# Mutations in an antibody Fv modelled against a phage head closure protein

The target was the phage head closure protein from Bacillus infantis.

Target sequence: MNDILLFPSIVTVEDDLGQTEEIETYSNRVFCEKRPIAQTEFYQAGQAGIKPSRLLVVSVFDYSSQEKLMYNGKEYSVYRIYERPDDKVELYCEVRAGG

Starting Fv, with its heavy (H:) and light (L:) chains each numbered sequentially: VH: EVKLEESGGGLVQPGGSMKLSCAASGFTLSDDFIDWVRQSPEKGLEWVAEIINTIYETAIHYAESVKGRFTVSRDDSKSSVYLQMNSLRAEDTGIYYCSGLAFLYWGQGTLVTVSA VL: QVVLTQSPGIMSASPGEKVTITCSASSSVNTIYWFQQKPGTSPKLWIYSTTSLMSGVPARFRGSGSGTSYSLTISRMEAEDAATYYCQQHQKTYTTFGGGTKLEIK

Backbone model:
Amino acid sequence: MNDILLFPSIVTVEDDLGQTEEIETYSNRVFCEKRPIAQTEFYQAGQAGIKPSRLLVVSVFDYSSQEKLMYNGKEYSVYRIYERPDDKVELYCEVRAGG
Amino acid sequence: EVKLEESGGGLVQPGGSMKLSCAASGFTLSDDFIDWVRQSPEKGLEWVAEIINTIYETAIHYAESVKGRFTVSRDDSKSSVYLQMNSLRAEDTGIYYCSGLAFLYWGQGTLVTVSA
Amino acid sequence: QVVLTQSPGIMSASPGEKVTITCSASSSVNTIYWFQQKPGTSPKLWIYSTTSLMSGVPARFRGSGSGTSYSLTISRMEAEDAATYYCQQHQKTYTTFGGGTKLEIK
């Protein structure tokens, strides 16, 4: 499936004094696939106080240990990953508090 | 089913202005990403600008070569993105594409010629 | 800003020959995207995430590389592969493209 998620990027903007500063914005566009979450994940994560919401699969080449992402207009925390042998990374995501 | 169509290109003199349109269908701009990319024989493909819409903000960024002269805007009711080009220079000549969904989809392009 | 330098700028290959096109980055990037463009048409995303072929791309194409050195390889050239190929990155700072490699059939 050709879905897209956003990872945070650092971009340079000019401040009020004409000096540059770096800010974080969701502009790093990455192809992904949404997969169903197994029932065992809900049980195991629930025991740790985590509520699984999305399983998103990306290329290992697009993943550099990002801790959060945006998908379908919602912000998620990545609470665990699994690196598959086919150069994919499974990102297990929970909706971020603050929404 | 995603379609992008550019329009508004033509002949213009140096120092002039022109507005390009990118009409999108098959997806909503509120959750999507549009880039303007231009092409010339001398430079090949050159990224011009991006507009990235999220629930928190709309981020718009420009290539240094066009910053201050070009402005991107959008009209969600018409599913369109615009590129206003001012103070045009000969080096701005080229085919202008709009591209969507992380460069997955491209329009057919519209030719802009800046010539005295 | 990341400058992508493609080599060669133009090349010819006979049917059945192996073709390699390279893309060098001025600083390390995590991944490279490849686009194919034929005359009179828009660019097409051909290979994403360094190694992943877009749907409909023949299996004779392969993408590889890491850091500052990336390549697109065609194991056996076919006439339909004649096109201009561009590498691109959009992960670090703003998007940049390579200068392109025009591949011609001999």

All structures were predicted, and each outcome reflects a score computed for the modelled interface, not a measurement.

## H:E50L

The H:E50L mutation in CDR-H2 improved the modelled interface over the starting design. Glutamate had formed a salt bridge with target R29, whereas leucine lay against that arginine, and L:T93 gained a hydrogen bond and packing with target S27. H:D35 also paired with the arginine, so a nonpolar neighbour may have been more useful than another buried acid. This variant became the template, the design on which further mutations were made.

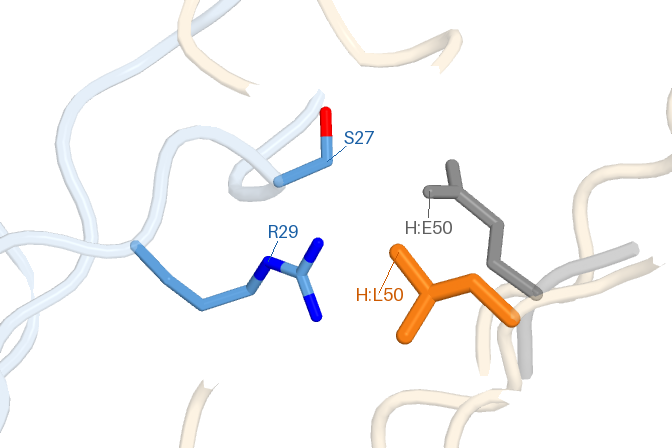
H:E50L with target S27 and R29, showing the old side chain in gray, the new one in orange and target residues in blue. These views use one predicted model apiece and draw its polar contacts as dashes; the description keeps to bonds found in a majority of the models.

## L:Y48L

With the framework mutation L:Y48L, the score was essentially unchanged, and the template was retained. Leucine preserved the contact with target F31 but lost tyrosine's hydrogen bond to target N2, suggesting that this bond contributed little.

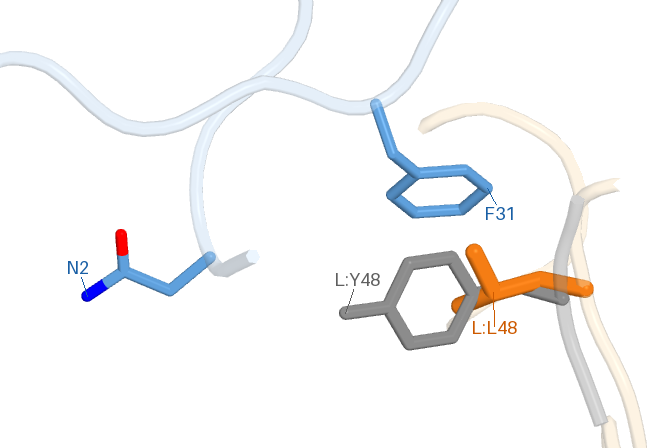
L:Y48L with target N2 and F31.

## H:F33L

The CDR-H1 variant H:F33L scored about level with the template and was not adopted. Phenylalanine had rested against target I4, L6 and R29, while the smaller leucine reached only the latter two. Neither the aromatic ring nor its contact with target I4 appeared essential.

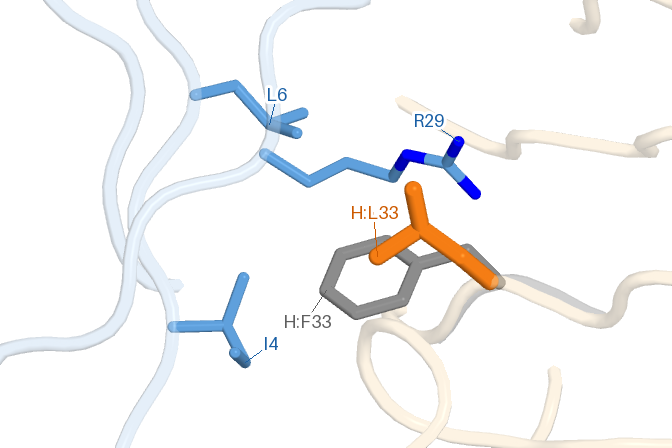
H:F33L with target I4, L6 and R29.

## L:N30D

L:N30D, in CDR-L1, was inferior to the template by the score and was discarded. Both side chains only grazed target F61 and S64, and L:Q91 gained a backbone hydrogen bond to target S9, so the contacts did not explain the decline. A negative charge may have been unwelcome near target D62.

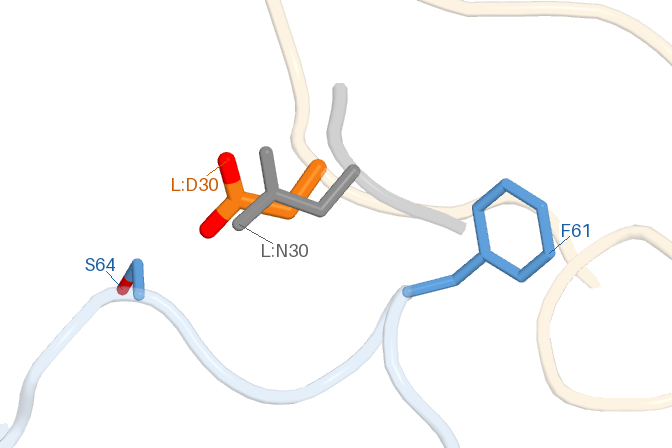
L:N30D beside target F61 and S64.

## L:H90L

The modelled interface deteriorated sharply with L:H90L in CDR-L3, and the template stood. Histidine had lain against target R29 and hydrogen-bonded to its backbone. Leucine, whose side chain cannot make that bond, merely brushed target N28 and R29. Hydrogen bonds from L:Y33 to target D62 and from L:T93 to target S27 also disappeared, suggesting that histidine helped seat the surrounding loops.

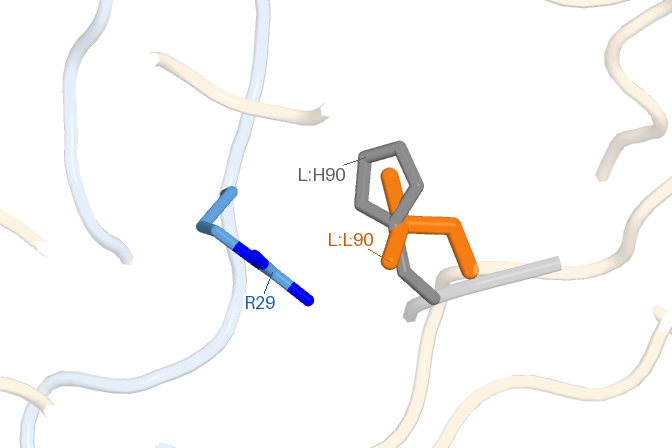
L:H90L with target R29.

## L:Y48H

L:Y48H made no appreciable difference to the score and was not carried forward. Like leucine at this framework site, histidine stayed against target F31 without bonding to target N2. Covering the phenyl ring seemed sufficient, and chemically different side chains could do it.

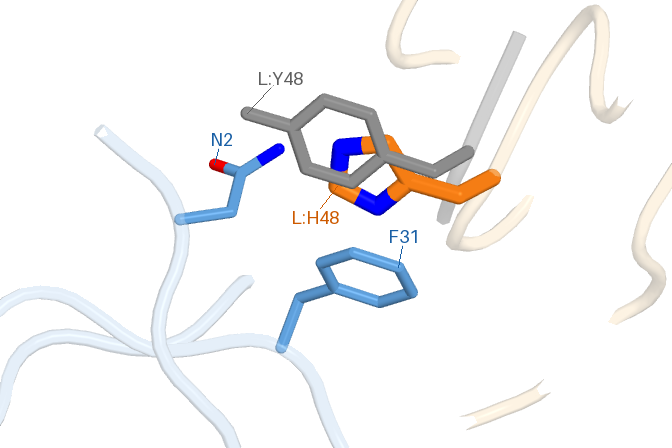
L:Y48H with target N2 and F31.

## H:Y56F

By the score, H:Y56F in CDR-H2 was comparable to the template, which was kept. Phenylalanine maintained the contacts with target M70 and E75 and added target Y26. Elsewhere, H:I55 lost contact with target G73, and the hydrogen bonds from L:H90 to the target R29 backbone and from L:T93 to target S27 were lost. These changes may have offset one another or individually mattered little.

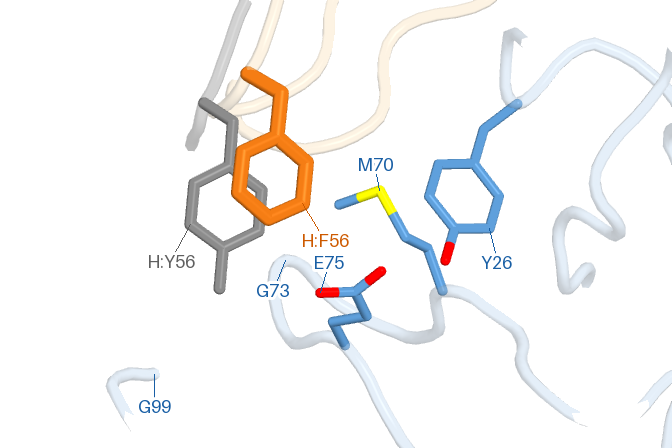
H:Y56F among target Y26, M70, G73, E75 and G99.

## L:Y33P

The CDR-L1 variant L:Y33P was far inferior by the score and was dropped. Tyrosine had both contacted target F31 and hydrogen-bonded to target D62. With proline, the Fv could not be placed reliably on the target, leaving the new contacts unknown. Proline lacks the aromatic ring and the hydroxyl, and it may also have distorted the backbone.

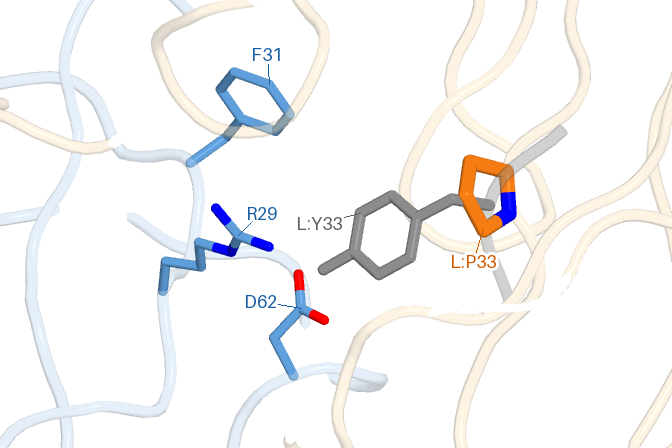
L:Y33P with target R29, F31 and D62.

## L:S49T

L:S49T in CDR-L2 caused a large deterioration of the modelled interface and was rejected. Serine had hydrogen-bonded to target D62, but the variant gave no dependable arrangement of the complex. Because threonine retains a hydroxyl, its extra methyl group may have crowded the site or turned the hydroxyl away from the carboxylate.

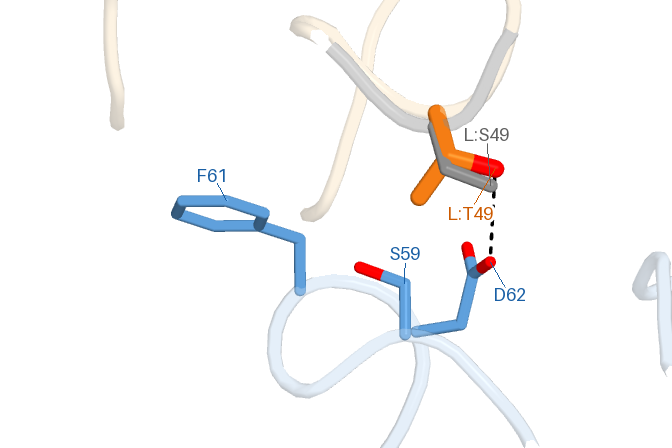
L:S49T near target S59, F61 and D62.

## H:D35N

After H:D35N in CDR-H1, the modelled interface deteriorated severely, so aspartate was kept. It had formed a salt bridge with target R29, and the variant's docking was too uncertain to interpret. Asparagine is similar in size but neutral, which pointed to a need for the charge, perhaps especially once H:E50 had been replaced.

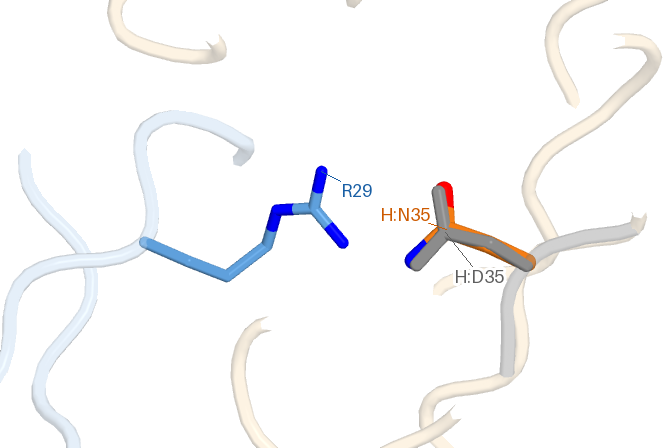
H:D35N, laid onto the earlier design's pose, with target R29.

## L:H90Y

L:H90Y proved greatly inferior to the template by the score and was set aside. Tyrosine still lay against target R29 but lacked histidine's bond to its backbone. Although L:S52 gained a hydrogen bond to target K88, L:Y33 lost its bond to target D62, H:F33 its contact with target I4, and L:T93 its contact with target V11. Both replacements at this CDR-L3 position thus disturbed other contacts, implying that histidine's shape mattered along with its polarity.

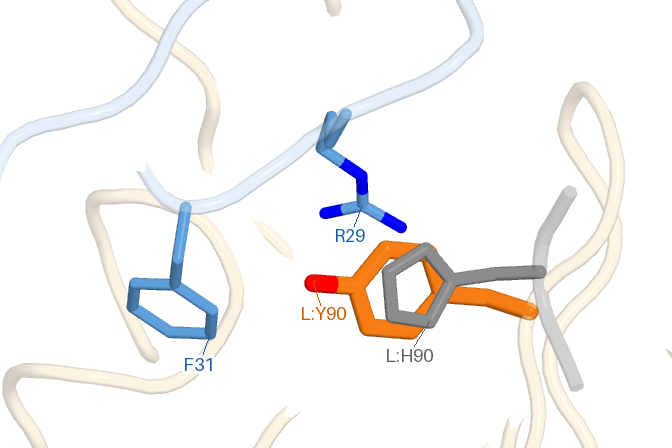
L:H90Y with target R29 and F31.

## H:A102W

A steep deterioration of the modelled interface followed H:A102W in CDR-H3, and the mutation was not kept. Alanine had sat against target R29, whereas no trustworthy placement emerged with tryptophan. A space suited to a methyl group probably could not hold an indole ring.

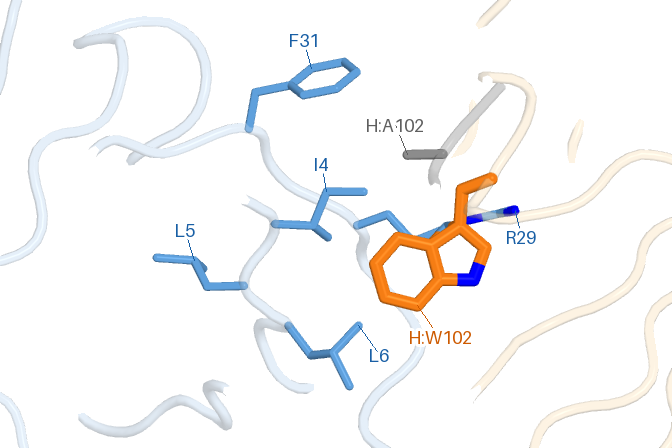
H:A102W among target I4, L5, L6, R29 and F31.

## H:F33S

H:F33S in CDR-H1 was superior by the score and joined H:E50L in the template. Serine exchanged phenylalanine's packing against target I4, L6 and R29 for a hydrogen bond to that arginine. H:I52 moved its contacts from target S27 to target L6 and R29, and H:I55 gained target M70. A small polar residue may have satisfied the arginine while letting CDR-H2 take over the packing, a combination that leucine had not offered.

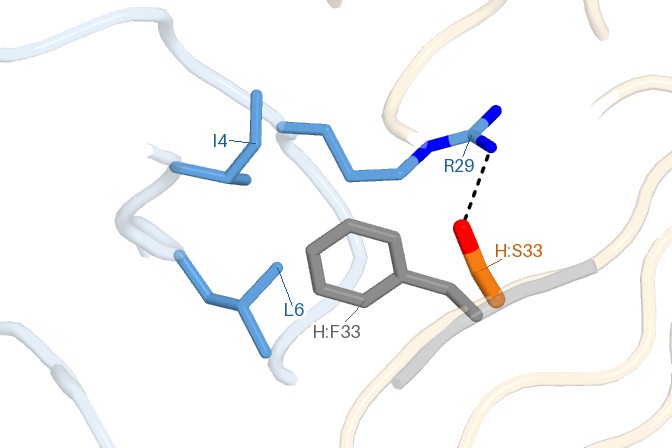
H:F33S with target I4, L6 and R29.

## H:S33K

Against the updated template, H:S33K was far inferior by the score, and serine stayed. The mutation removed the hydroxyl that had bonded to target R29, and the resulting complex could not be modelled with confidence. Lysine would probably have put a long, positively charged side chain beside the positive arginine.

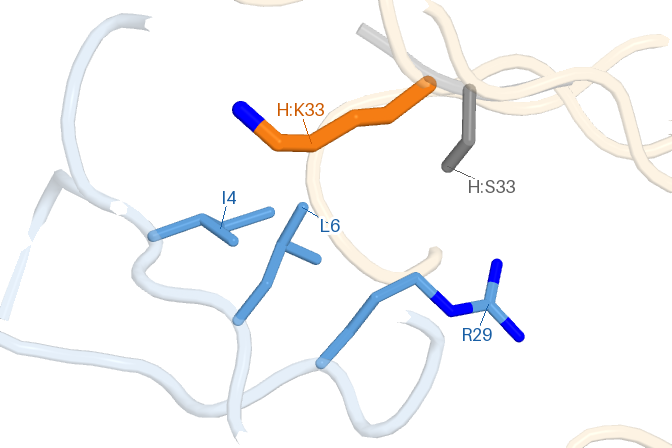
H:S33K with target I4, L6 and R29.

## L:T31I

The modelled interface deteriorated markedly with L:T31I in CDR-L1, which was discarded. Threonine had rested against target F61, and the variant's position on the target was unresolved. Isoleucine might seem a good partner for a phenyl ring, so the known contact did not explain the result. Added bulk or loss of the hydroxyl could have been responsible.

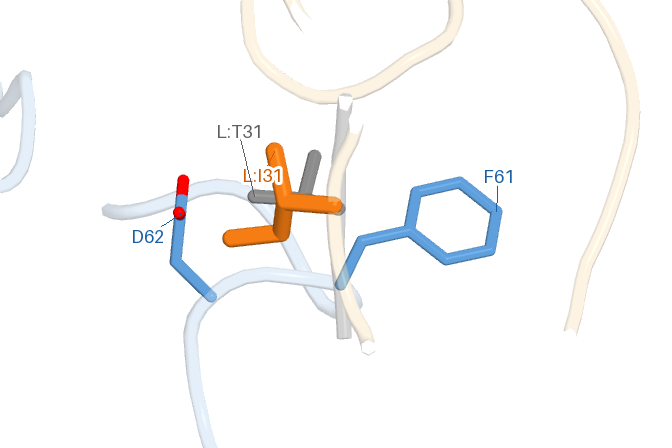
L:T31I beside target F61 and D62.

## H:L101F

H:L101F in CDR-H3 improved the modelled interface and was added to the template. In the preceding template, leucine had made only glancing contact with target I4 and F31, whereas phenylalanine settled against target I4. The larger ring plausibly covered hydrophobic surface that H:F33S had left exposed.

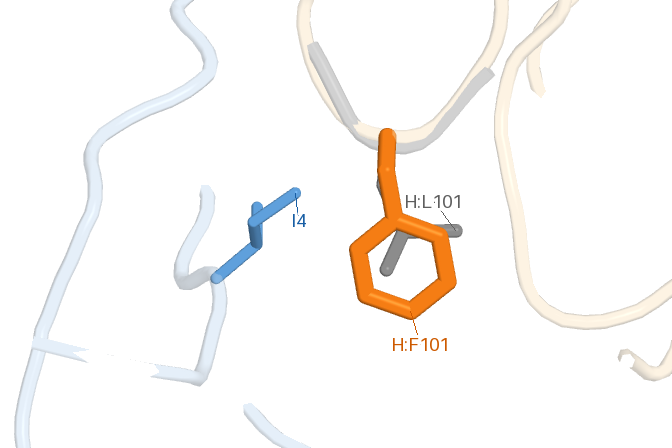
H:L101F with target I4.

## H:D35S

By the score, the CDR-H1 variant H:D35S was much inferior, and the template was unchanged. The salt bridge to target R29 became a hydrogen bond, and L:T93 lost its hydrogen bond to target S9. Together with H:D35N, this suggested that a neutral polar group could not replace the carboxylate.

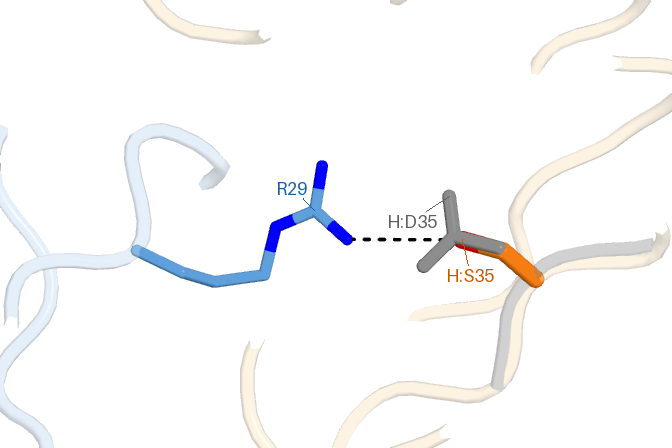
H:D35S with target R29.

## L:S49D

L:S49D in CDR-L2 made the modelled interface deteriorate greatly and was rejected. Serine had bonded to target D62, and no reliable complex was obtained with aspartate, which would be expected to repel that acid. As neutral threonine had also fared poorly, the site appeared to require a hydrogen-bond donor that was also very small.

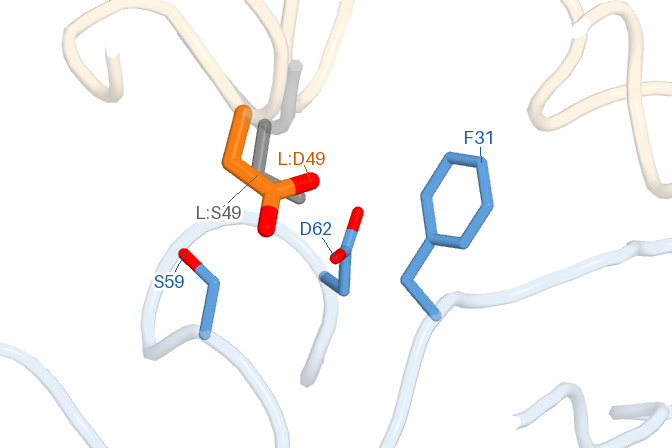
L:S49D near target F31, S59 and D62.

## H:F33S, H:E50L and H:L101F combined

The best design carried H:F33S, H:E50L and H:L101F with an unaltered light chain. It was far superior to the starting Fv by the score, and its interface was predicted with confidence.

Final sequence: VH: EVKLEESGGGLVQPGGSMKLSCAASGFTLSDDSIDWVRQSPEKGLEWVALIINTIYETAIHYAESVKGRFTVSRDDSKSSVYLQMNSLRAEDTGIYYCSGFAFLYWGQGTLVTVSA VL: QVVLTQSPGIMSASPGEKVTITCSASSSVNTIYWFQQKPGTSPKLWIYSTTSLMSGVPARFRGSGSGTSYSLTISRMEAEDAATYYCQQHQKTYTTFGGGTKLEIK

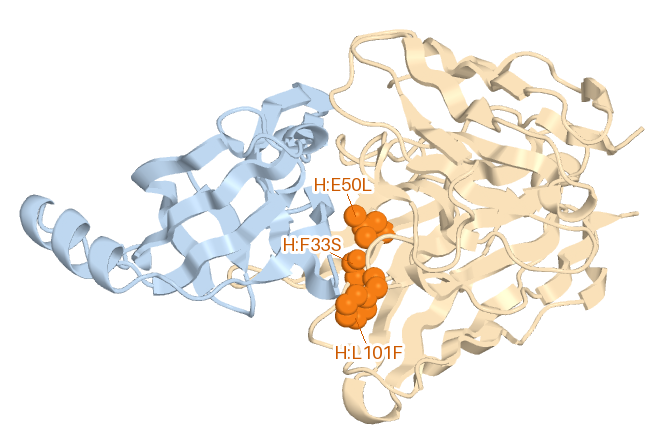
The whole final complex, with the target in pale blue, the binder in pale orange and the side chains of H:F33S, H:E50L and H:L101F as orange spheres.

## What the predictions favored

The predictions favored a binder that enclosed target R29 with complementary side chains: a carboxylate at H:D35, a small hydroxyl at H:S33, nonpolar packing from H:L50, H:I52 and the compact H:A102, and histidine at L:H90 to meet the backbone. Not every salt bridge was worth keeping, since leucine was preferred to H:E50. Nearby, target I4 was better served by the aromatic H:F101 than by leucine.

Around target F31, F61 and D62, the predictions favored the original light-chain residues. L:Y33 supplied both a ring and a hydrogen bond, L:S49 a very small donor for the aspartate, and L:T31 a modest side chain against target F61. There was more latitude at L:Y48, which accepted leucine or histidine, and at H:Y56, which accepted phenylalanine.

For predicted binding, the changes to avoid were neutralizing H:D35, placing positive charge beside target R29 or negative charge near target D62, replacing L:H90 with leucine or tyrosine, and putting proline at L:Y33. Extra bulk was also disfavored at H:A102, L:T31 and L:S49, where even serine to threonine was too large a step.